The target is an anti-sigma factor antagonist from Streptomycetaceae.

Target sequence: MSPMEQNLDVEVEIHDPSTAVVTIQGELDVDTATLLHHHLANQALHGRRHLVLDLSAVGFMDSSGLNVLIRATRETRATGGDLHLAAPTPQVAKLFDLTGLSLTTAVHEDVEAALTALKGAGTPT

Starting nanobody, numbered sequentially along the chain: QVQLVESGGGLVQAGGSLRLSCAASGFTSSNSAIWWYRQAPGKEREWVAAIKFGGDTTWYADSVKGRFTISRDNAKNTVYLQMNSLKPEDTAVYYCNVAQIDPEFGLWQYWGQGTQVTVSA

Backbone model:
């Protein structure tokens, strides 16, 4: 009955042993944020210290979605890696500006830019 | 601690106007914003409008652009939502919310109790 209740699809592509690209489709809200967090935490548990979240298909995000992104960024950095956001829609990008999220979490135009930045950040700074 | 007091809800005919107020106190960062949410019966909570305290940045959901205006009075620590040209689909409980970003603890959110807006046809 309930497999059709989720309004978020999450796909994971292992880019290399320490890096995953997580593609998100749908809405990031109170009902779906826990699912996303579970996927991100699972990647870290399996050794992916670098995460790129592809937001190109996210049409809606609320404060619960923002909180998951903040928490996941903190948790990923605790492993010595980082979490980068890629390709937010114009509406989502404005929310990042309003909350100040872009001051604490890297936001890129596309996944390739995020992957390039993560590989550059792999050297000690 | 952040406290939020909402007011201004009520019953209004379609085409009418209401002004909601959210009196807020206890902010610790100019990077804070006040958000208005609404929740209609049987629907999920949705953002309606937002205004940042540390600048003039505002945001509006597409469904309310041109009809709703968010503003603030920093002397009173109060944010207003002026709702014009109201439609029956605007009927909802309206909540204000303050969120503060803490890199260690995530998005700290503070909610009011909500105020009912009912727009009759």
């Amino acid at each position: 009955m309930s497999p059709m209740e989720q309004n978020l699809d999450v796909e994971v592509e292992i880019h290399d042993p320490s890096t995953a690209v997580v593609t998100i489709q749908g809405e990031l809200d109170v009902d779906t944020a826990t699912l996303l967090h579970h996927h991100l935490a699972n990647q870290a548990l399996h050794g992916r210290r670098h995460l790129v979240l592809d937001l190109s298909a996210v049409g809606f995000m609320d404060s619960s979605g923002l909180n998951v992104l903040i928490r996941a960024t903190r948790e990923t950095r605790a492993t010595g890696g980082d979490l980068h956001l890629a390709a937010p829609t114009p509406q989502v990008a404005k929310l990042f500006d309003l909350t100040g999220l872009s001051l604490t979490t890297a936001v890129h135009e596309d996944v390739e830019a995020a992957l390039t930045a993560l590989k550059g950040a792999g050297t000690p700074t | 601690q952040v406290q939020l007091v909402e007011s201004g809800g009520g019953l209004v005919q379609a085409g009418g106007s209401l002004r909601l107020s959210c009196a807020a106190s206890g902010f610790t960062s100019s990077n804070s914003a006040i958000w208005w949410y609404r929740q209609a019966p049987g629907k999920e909570r949705e953002w309606v409008a937002a205004i940042k305290f540390g600048g003039d940045t505002t945001w509006y959901a597409d469904s309310v652009k041109g009809r709703f205006t968010i503003s603030r009075d920093n002397a009173k620590n109060t944010v207003y939502l002026q709702m014009n040209s109201l439609k029956p689909e605007d009927t909802a409980v309206y909540y204000c919310n303050v969120a503060q970003i803490d890199p260690e603890f995530g998005l700290w959110q503070y909610w009011g109790q909500g105020t009912q807006v009912t727009v009759s046809a």

All structures and outcomes here are computed rather than measured, so every statement about binding is a prediction drawn from a modelled interface.

## Step 1: T58S/F105Q

T58S/F105Q gives a predicted loss. The mutations remove a methyl group in CDR2 and replace an aromatic ring in CDR3 with a polar amide. Neither the starting nanobody nor this variant has a reliable pose on the target, so contacts cannot explain the difference. The starting design remains the current lead.

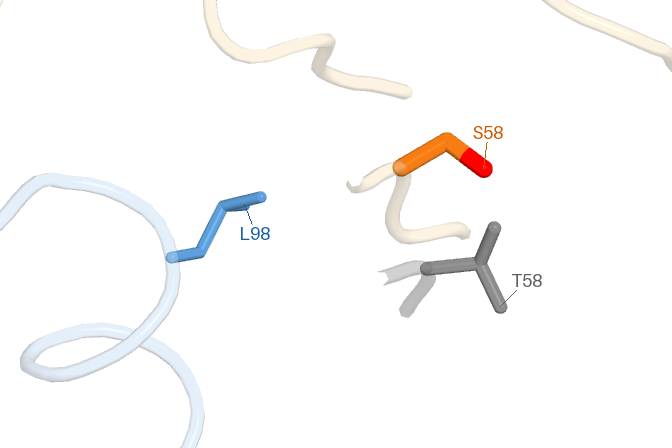
T58S near target L98, with the old side chain in gray, the new one in orange and target residues in blue. Here and below, any dashes link polar atoms that lie close in one sampled model; the text follows the consensus of the predictions, so the two can differ.

## Step 2: T57S/G106S

With T57S/G106S, the modelled interface deteriorates. Serine trims a CDR2 threonine and adds a small polar side chain at a flexible CDR3 glycine. The model again cannot place the nanobody with confidence, leaving no contacts to interpret, and both mutations are dropped.

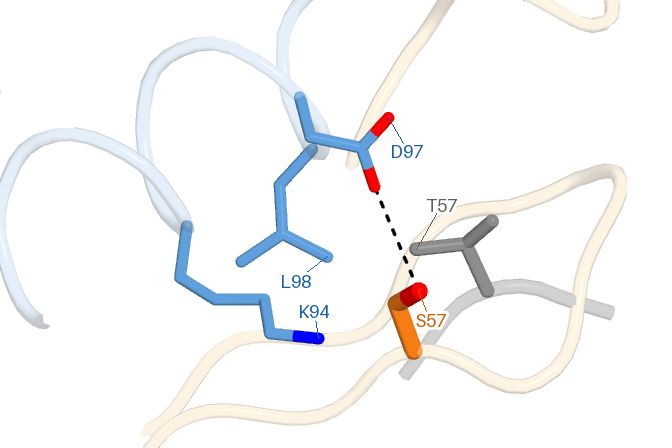
T57S with target K94, D97 and L98.

## Step 3: F105L/G106Y

F105L/G106Y brings a large predicted gain. A defined pose emerges, in which binder L105 rests against target T73, R74, R77 and T104, and its backbone hydrogen-bonds to R74. Binder Y106 also lies against R74.

Arginine offers a hydrocarbon stem that suits leucine and a flat, charged tip that can pair with an aromatic ring. This may explain the fit, although the two contributions cannot be separated. The variant becomes the current lead.

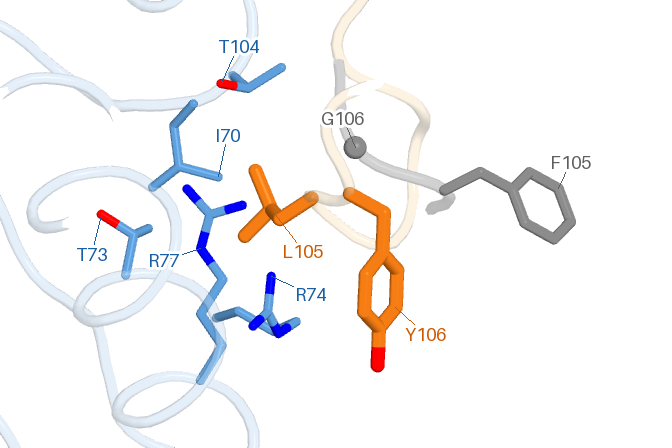
F105L/G106Y in superposed designs, with target I70, T73, R74, R77 and T104.

## Step 4: W35Q/F53V

The modelled interface improves with W35Q/F53V. In CDR1, W35 contacts target L95, L98 and T99, whereas the smaller Q35 contacts only L98. Position 53 in CDR2 makes no consistent contact as either residue.

The pose also shifts. Binder A33 gains a backbone-to-backbone hydrogen bond with target L98, while binder W59 meets target D97 and binder I101 meets target L66. Framework W47 leaves target D62, S63 and L95. Removing bulk may let the nanobody settle more favorably, though neither mutation is tested alone. Both are carried forward.

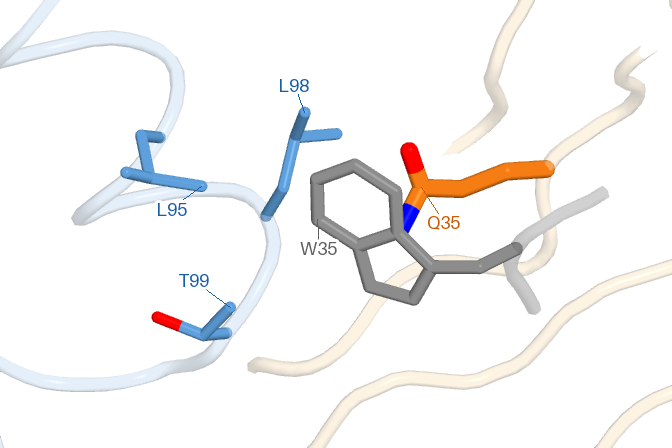
W35Q with target L95, L98 and T99.

## Step 5: N31S/A50R

N31S/A50R causes a large predicted loss. In the current lead, N31 in CDR1 rests on target L103, and A50 in CDR2 grazes target L98. The variant has no dependable pose. A long, charged arginine may be hard to accommodate beside that leucine, but shortening N31 could also matter. The pair is discarded.

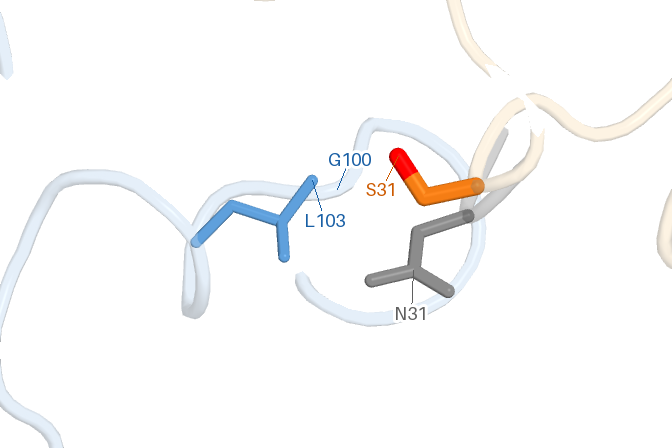
N31S in superposed designs, with target G100 and L103.

## Step 6: L105F/L107G

Under L105F/L107G, the modelled interface deteriorates sharply. Binder L105 ordinarily contacts target T73, R74 and T104, while binder L107 covers the helical residues S63, L66 and N67. Phenylalanine puts a broad ring at the first site, and glycine removes the side chain at the second. Either could explain why the pose becomes uncertain, and both leucines stay.

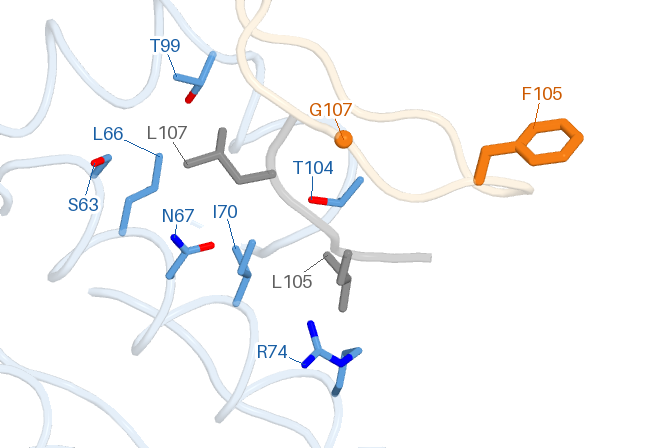
L105F/L107G in superposed designs, with target S63, L66, N67, I70, R74, T99 and T104.

## Step 7: I101T/L107V

A large predicted loss follows I101T/L107V. Binder I101 in CDR3 nestles among target L66, I70, T99 and L101, and shares a backbone hydrogen bond with T99. Threonine brings a hydroxyl into this largely nonpolar patch, while valine shortens the reach of binder position 107 toward target L66. Poorer packing plausibly accounts for the unresolved pose. The current lead stands.

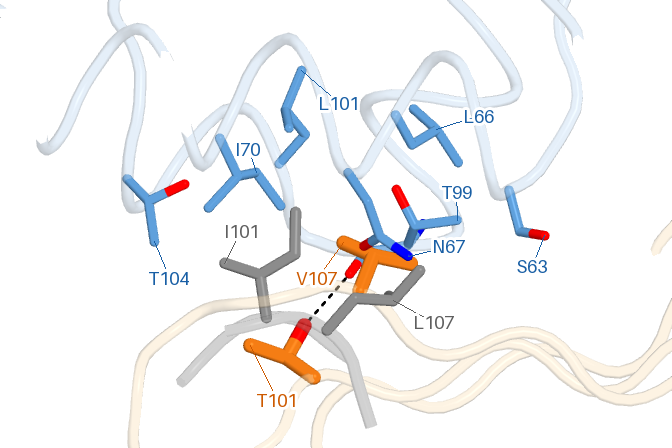
I101T/L107V with target S63, L66, N67, I70, T99, L101 and T104.

## Step 8: A33M/Y106E

A33M/Y106E makes the modelled interface deteriorate greatly, leaving no reliable pose. Binder A33 in CDR1 sits close enough to target L98 for both packing and a backbone hydrogen bond, so methionine may crowd it. Glutamate at binder position 106 could in principle pair with target R74, but it sacrifices the tyrosine ring. Neither mutation is kept.

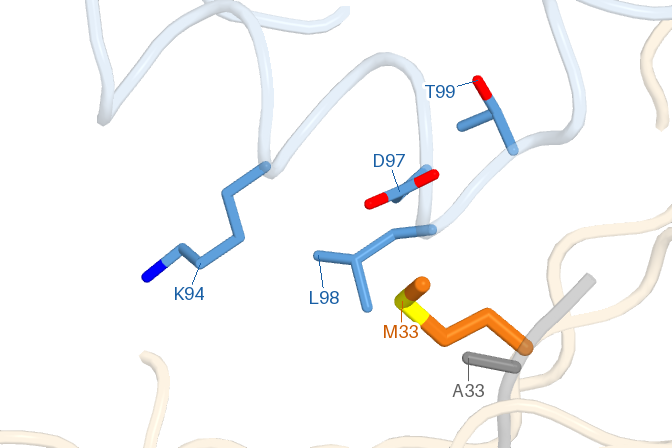
A33M in superposed designs, with target K94, D97, L98 and T99.

## Step 9: L105S/Y106E

For L105S/Y106E, the result is a large predicted loss. Both CDR3 residues that lie against target R74 become smaller and more polar, and the model no longer settles on a pose. Packing surface may matter more here than an opposite charge, although Y106E is never tested alone. The current lead is unchanged.

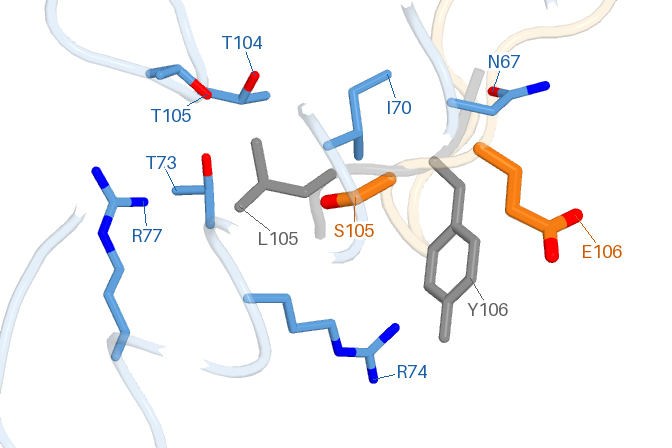
L105S/Y106E with target N67, I70, T73, R74, R77, T104 and T105.

## Step 10: Y106W/L107R

The modelled interface deteriorates severely with Y106W/L107R. Tryptophan enlarges the ring that meets target R74, while arginine puts a charge where leucine covers target S63, L66 and N67. With no trustworthy pose, a poorly fitting ring cannot be distinguished from a poorly tolerated charge. Both mutations are set aside.

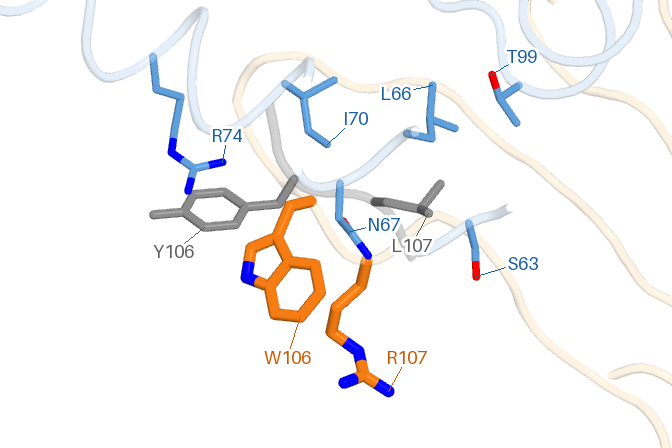
Y106W/L107R in superposed designs, with target S63, L66, N67, I70, R74 and T99.

## Step 11: S29P/D102Y

S29P/D102Y produces a large predicted loss. Binder S29 in CDR1 only brushes target L103, and binder D102 in CDR3 only brushes target T104. Such light contacts do not explain why the pose is lost. Proline's rigid backbone or tyrosine's bulk might alter the loop shapes. The pair is rejected.

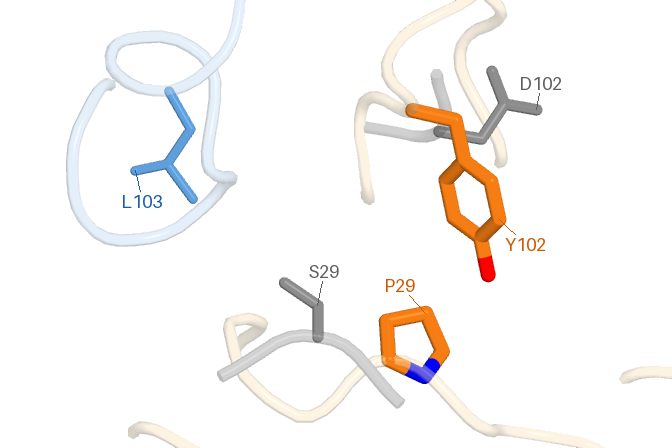
S29P/D102Y with target L103.

## Step 12: S32N/L107G

With S32N/L107G, the modelled interface again deteriorates sharply and has no settled pose. Asparagine enlarges a CDR1 residue that has marginal contact with target L98. Glycine strips away the side chain that covers target S63, L66 and N67. Its recurrence from step 6 points toward binder L107 as important, without proving it. The current lead holds.

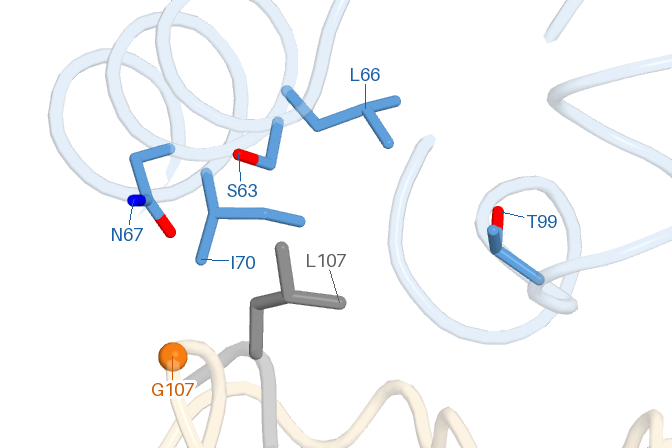
L107G with target S63, L66, N67, I70 and T99.

## Step 13: D102R/L107M

D102R/L107M leads to a large predicted loss, with no convincing pose. Arginine reverses the charge of a CDR3 residue at the edge of target T104. Methionine keeps binder position 107 nonpolar but lacks leucine's branching. That shape may matter against target L66, or the charge reversal may be responsible. Neither mutation is retained.

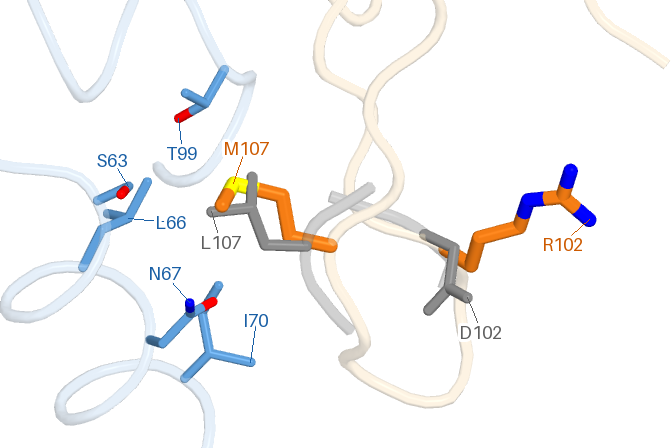
D102R/L107M with target S63, L66, N67, I70 and T99.

## Step 14: A99Q/I101V

A99Q/I101V leaves the modelled interface essentially unchanged. Binder position 99 in CDR3 skims target L98 and T99 as either residue. Binder V101 gives up packing against target L66 and T99 but keeps I70, L101 and the backbone hydrogen bond to T99. Binder N31 gains a backbone hydrogen bond with target G100.

Valine seems to preserve enough nonpolar contact, and the new bond may offset what is lost. Without a clear advantage, the variant does not replace the current lead.

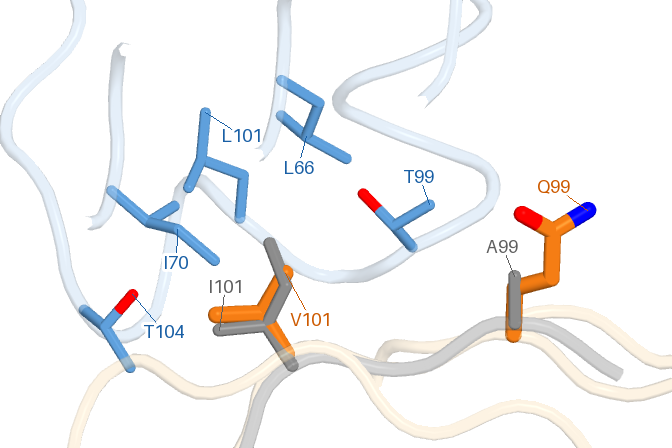
A99Q/I101V with target L66, I70, T99, L101 and T104.

## Step 15: D102E/L105I

D102E/L105I results in a large predicted loss. Both mutations are conservative, yet the pose becomes unreliable. Glutamate lengthens the acidic side chain near target T104. Isoleucine branches closer to the backbone than leucine, which could disturb the packing and backbone hydrogen bond at target R74. The cause remains unresolved, and the pair is dropped.

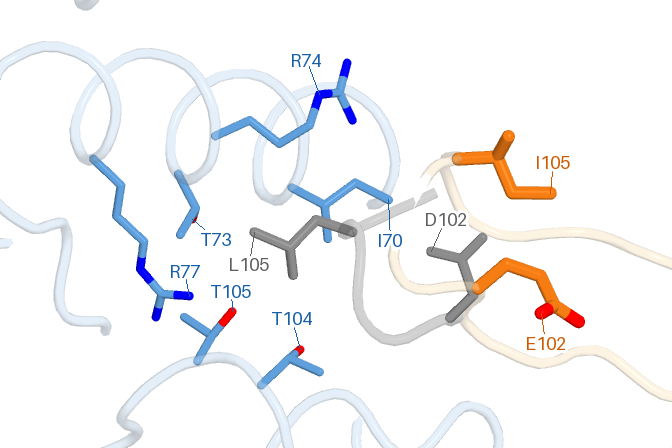
D102E/L105I in superposed designs, with target I70, T73, R74, R77, T104 and T105.

## Step 16: N31F/Q109E

The modelled interface improves greatly with N31F/Q109E. Binder N31 in CDR1 rests on target L103, and Q109 in CDR3 grazes target S63, but neither replacement makes a lasting contact. Elsewhere, binder Q100 gains a hydrogen bond to the backbone of target T99, while binder A33 loses its bond to target L98.

These contacts do not readily explain so large a predicted gain, which may arise indirectly through loop positioning. The variant becomes the current lead.

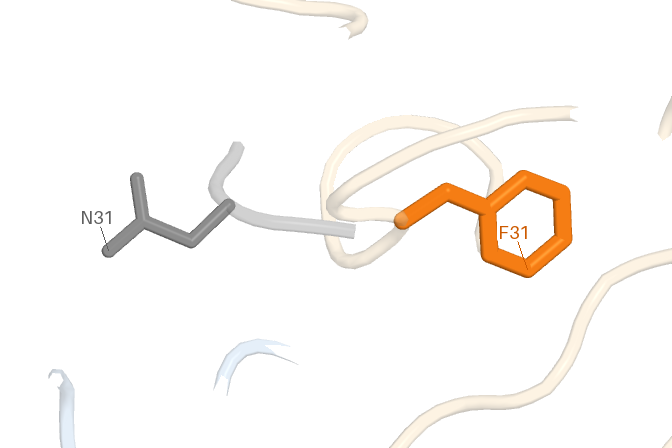
N31F in superposed designs, with no target residue close enough to be drawn.

## Step 17: A50S/Y106S

A50S/Y106S gives a large predicted loss, although the pose remains defined. Binder position 50 still lies against target L98, now with a polar hydroxyl. Binder S106 loses tyrosine's contact with target R74 and only grazes I70, while binder W59 loses contact with target D97. The missing ring is a plausible cause, but A50S may contribute. Both mutations are discarded.

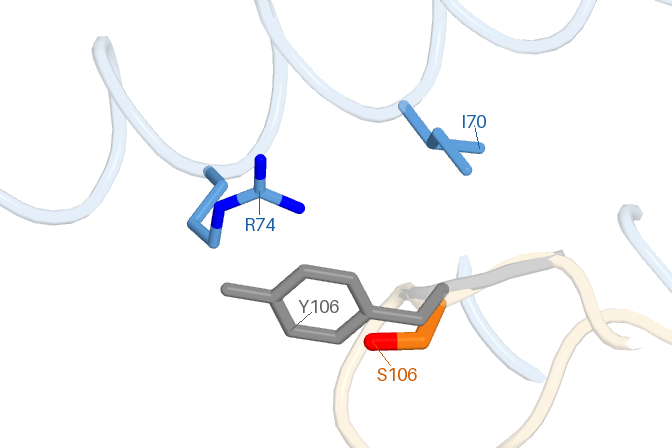
Y106S with target I70 and R74.

## Step 18: Q100R/L105Y

With Q100R/L105Y, the modelled interface deteriorates markedly and the pose becomes uncertain. Arginine replaces the CDR3 glutamine that hydrogen-bonds to the backbone of target T99. Tyrosine replaces the leucine that now fits against target I70, T73 and R74. Either may be too bulky for its site, and the current lead is retained.

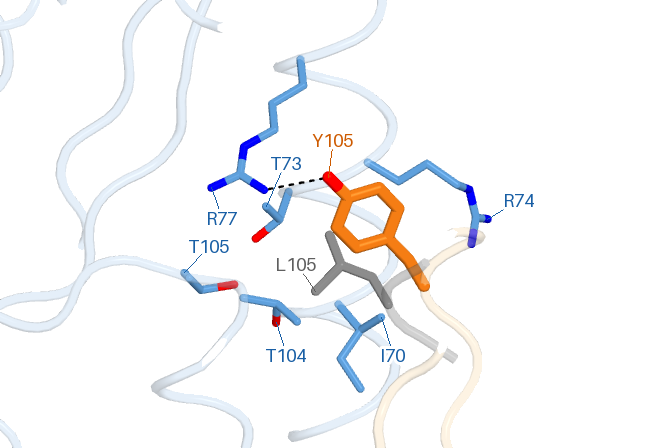
L105Y with target I70, T73, R74, R77, T104 and T105.

## What the predictions favor

The best design comes from step 16 and carries N31F/W35Q/F53V/F105L/G106Y/Q109E. It has a confidently modelled interface and represents a large predicted gain over the start.

Final sequence: QVQLVESGGGLVQAGGSLRLSCAASGFTSSFSAIQWYRQAPGKEREWVAAIKVGGDTTWYADSVKGRFTISRDNAKNTVYLQMNSLKPEDTAVYYCNVAQIDPELYLWEYWGQGTQVTVSA

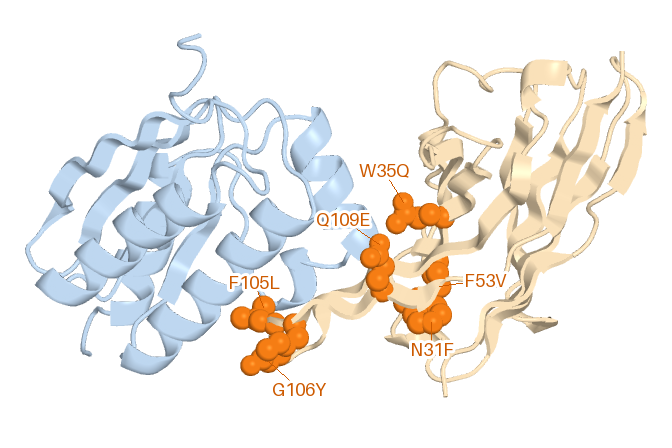
The whole final complex, with the target in pale blue, the binder in pale orange and side chains that differ from the start as orange spheres.

The predictions favor a CDR3 that lays nonpolar side chains along the target's helices. Binder position 101 suits isoleucine, or perhaps valine, against target I70 and L101. Leucine at binder position 105 meets target I70, T73 and R74, tyrosine at 106 covers R74, and leucine at 107 covers S63, L66 and N67.

Target L98 forms a second center, surrounded by binder A33, Q35, A50 and W59, with small side chains favored at 33 and 50. Binder W47 and W59 rest against target K94, and W59 also reaches D97. Hydrogen bonds run from binder Q100 and I101 to the backbone of target T99, from binder S32 to that of target G100, and from the binder L105 backbone to target R74.

The predictions argue against crowding target L98, removing the ring at binder position 106, or replacing D102, L105 or L107, even with similar residues. Because every mutation is tested with a partner, these preferences remain inferences about individual positions.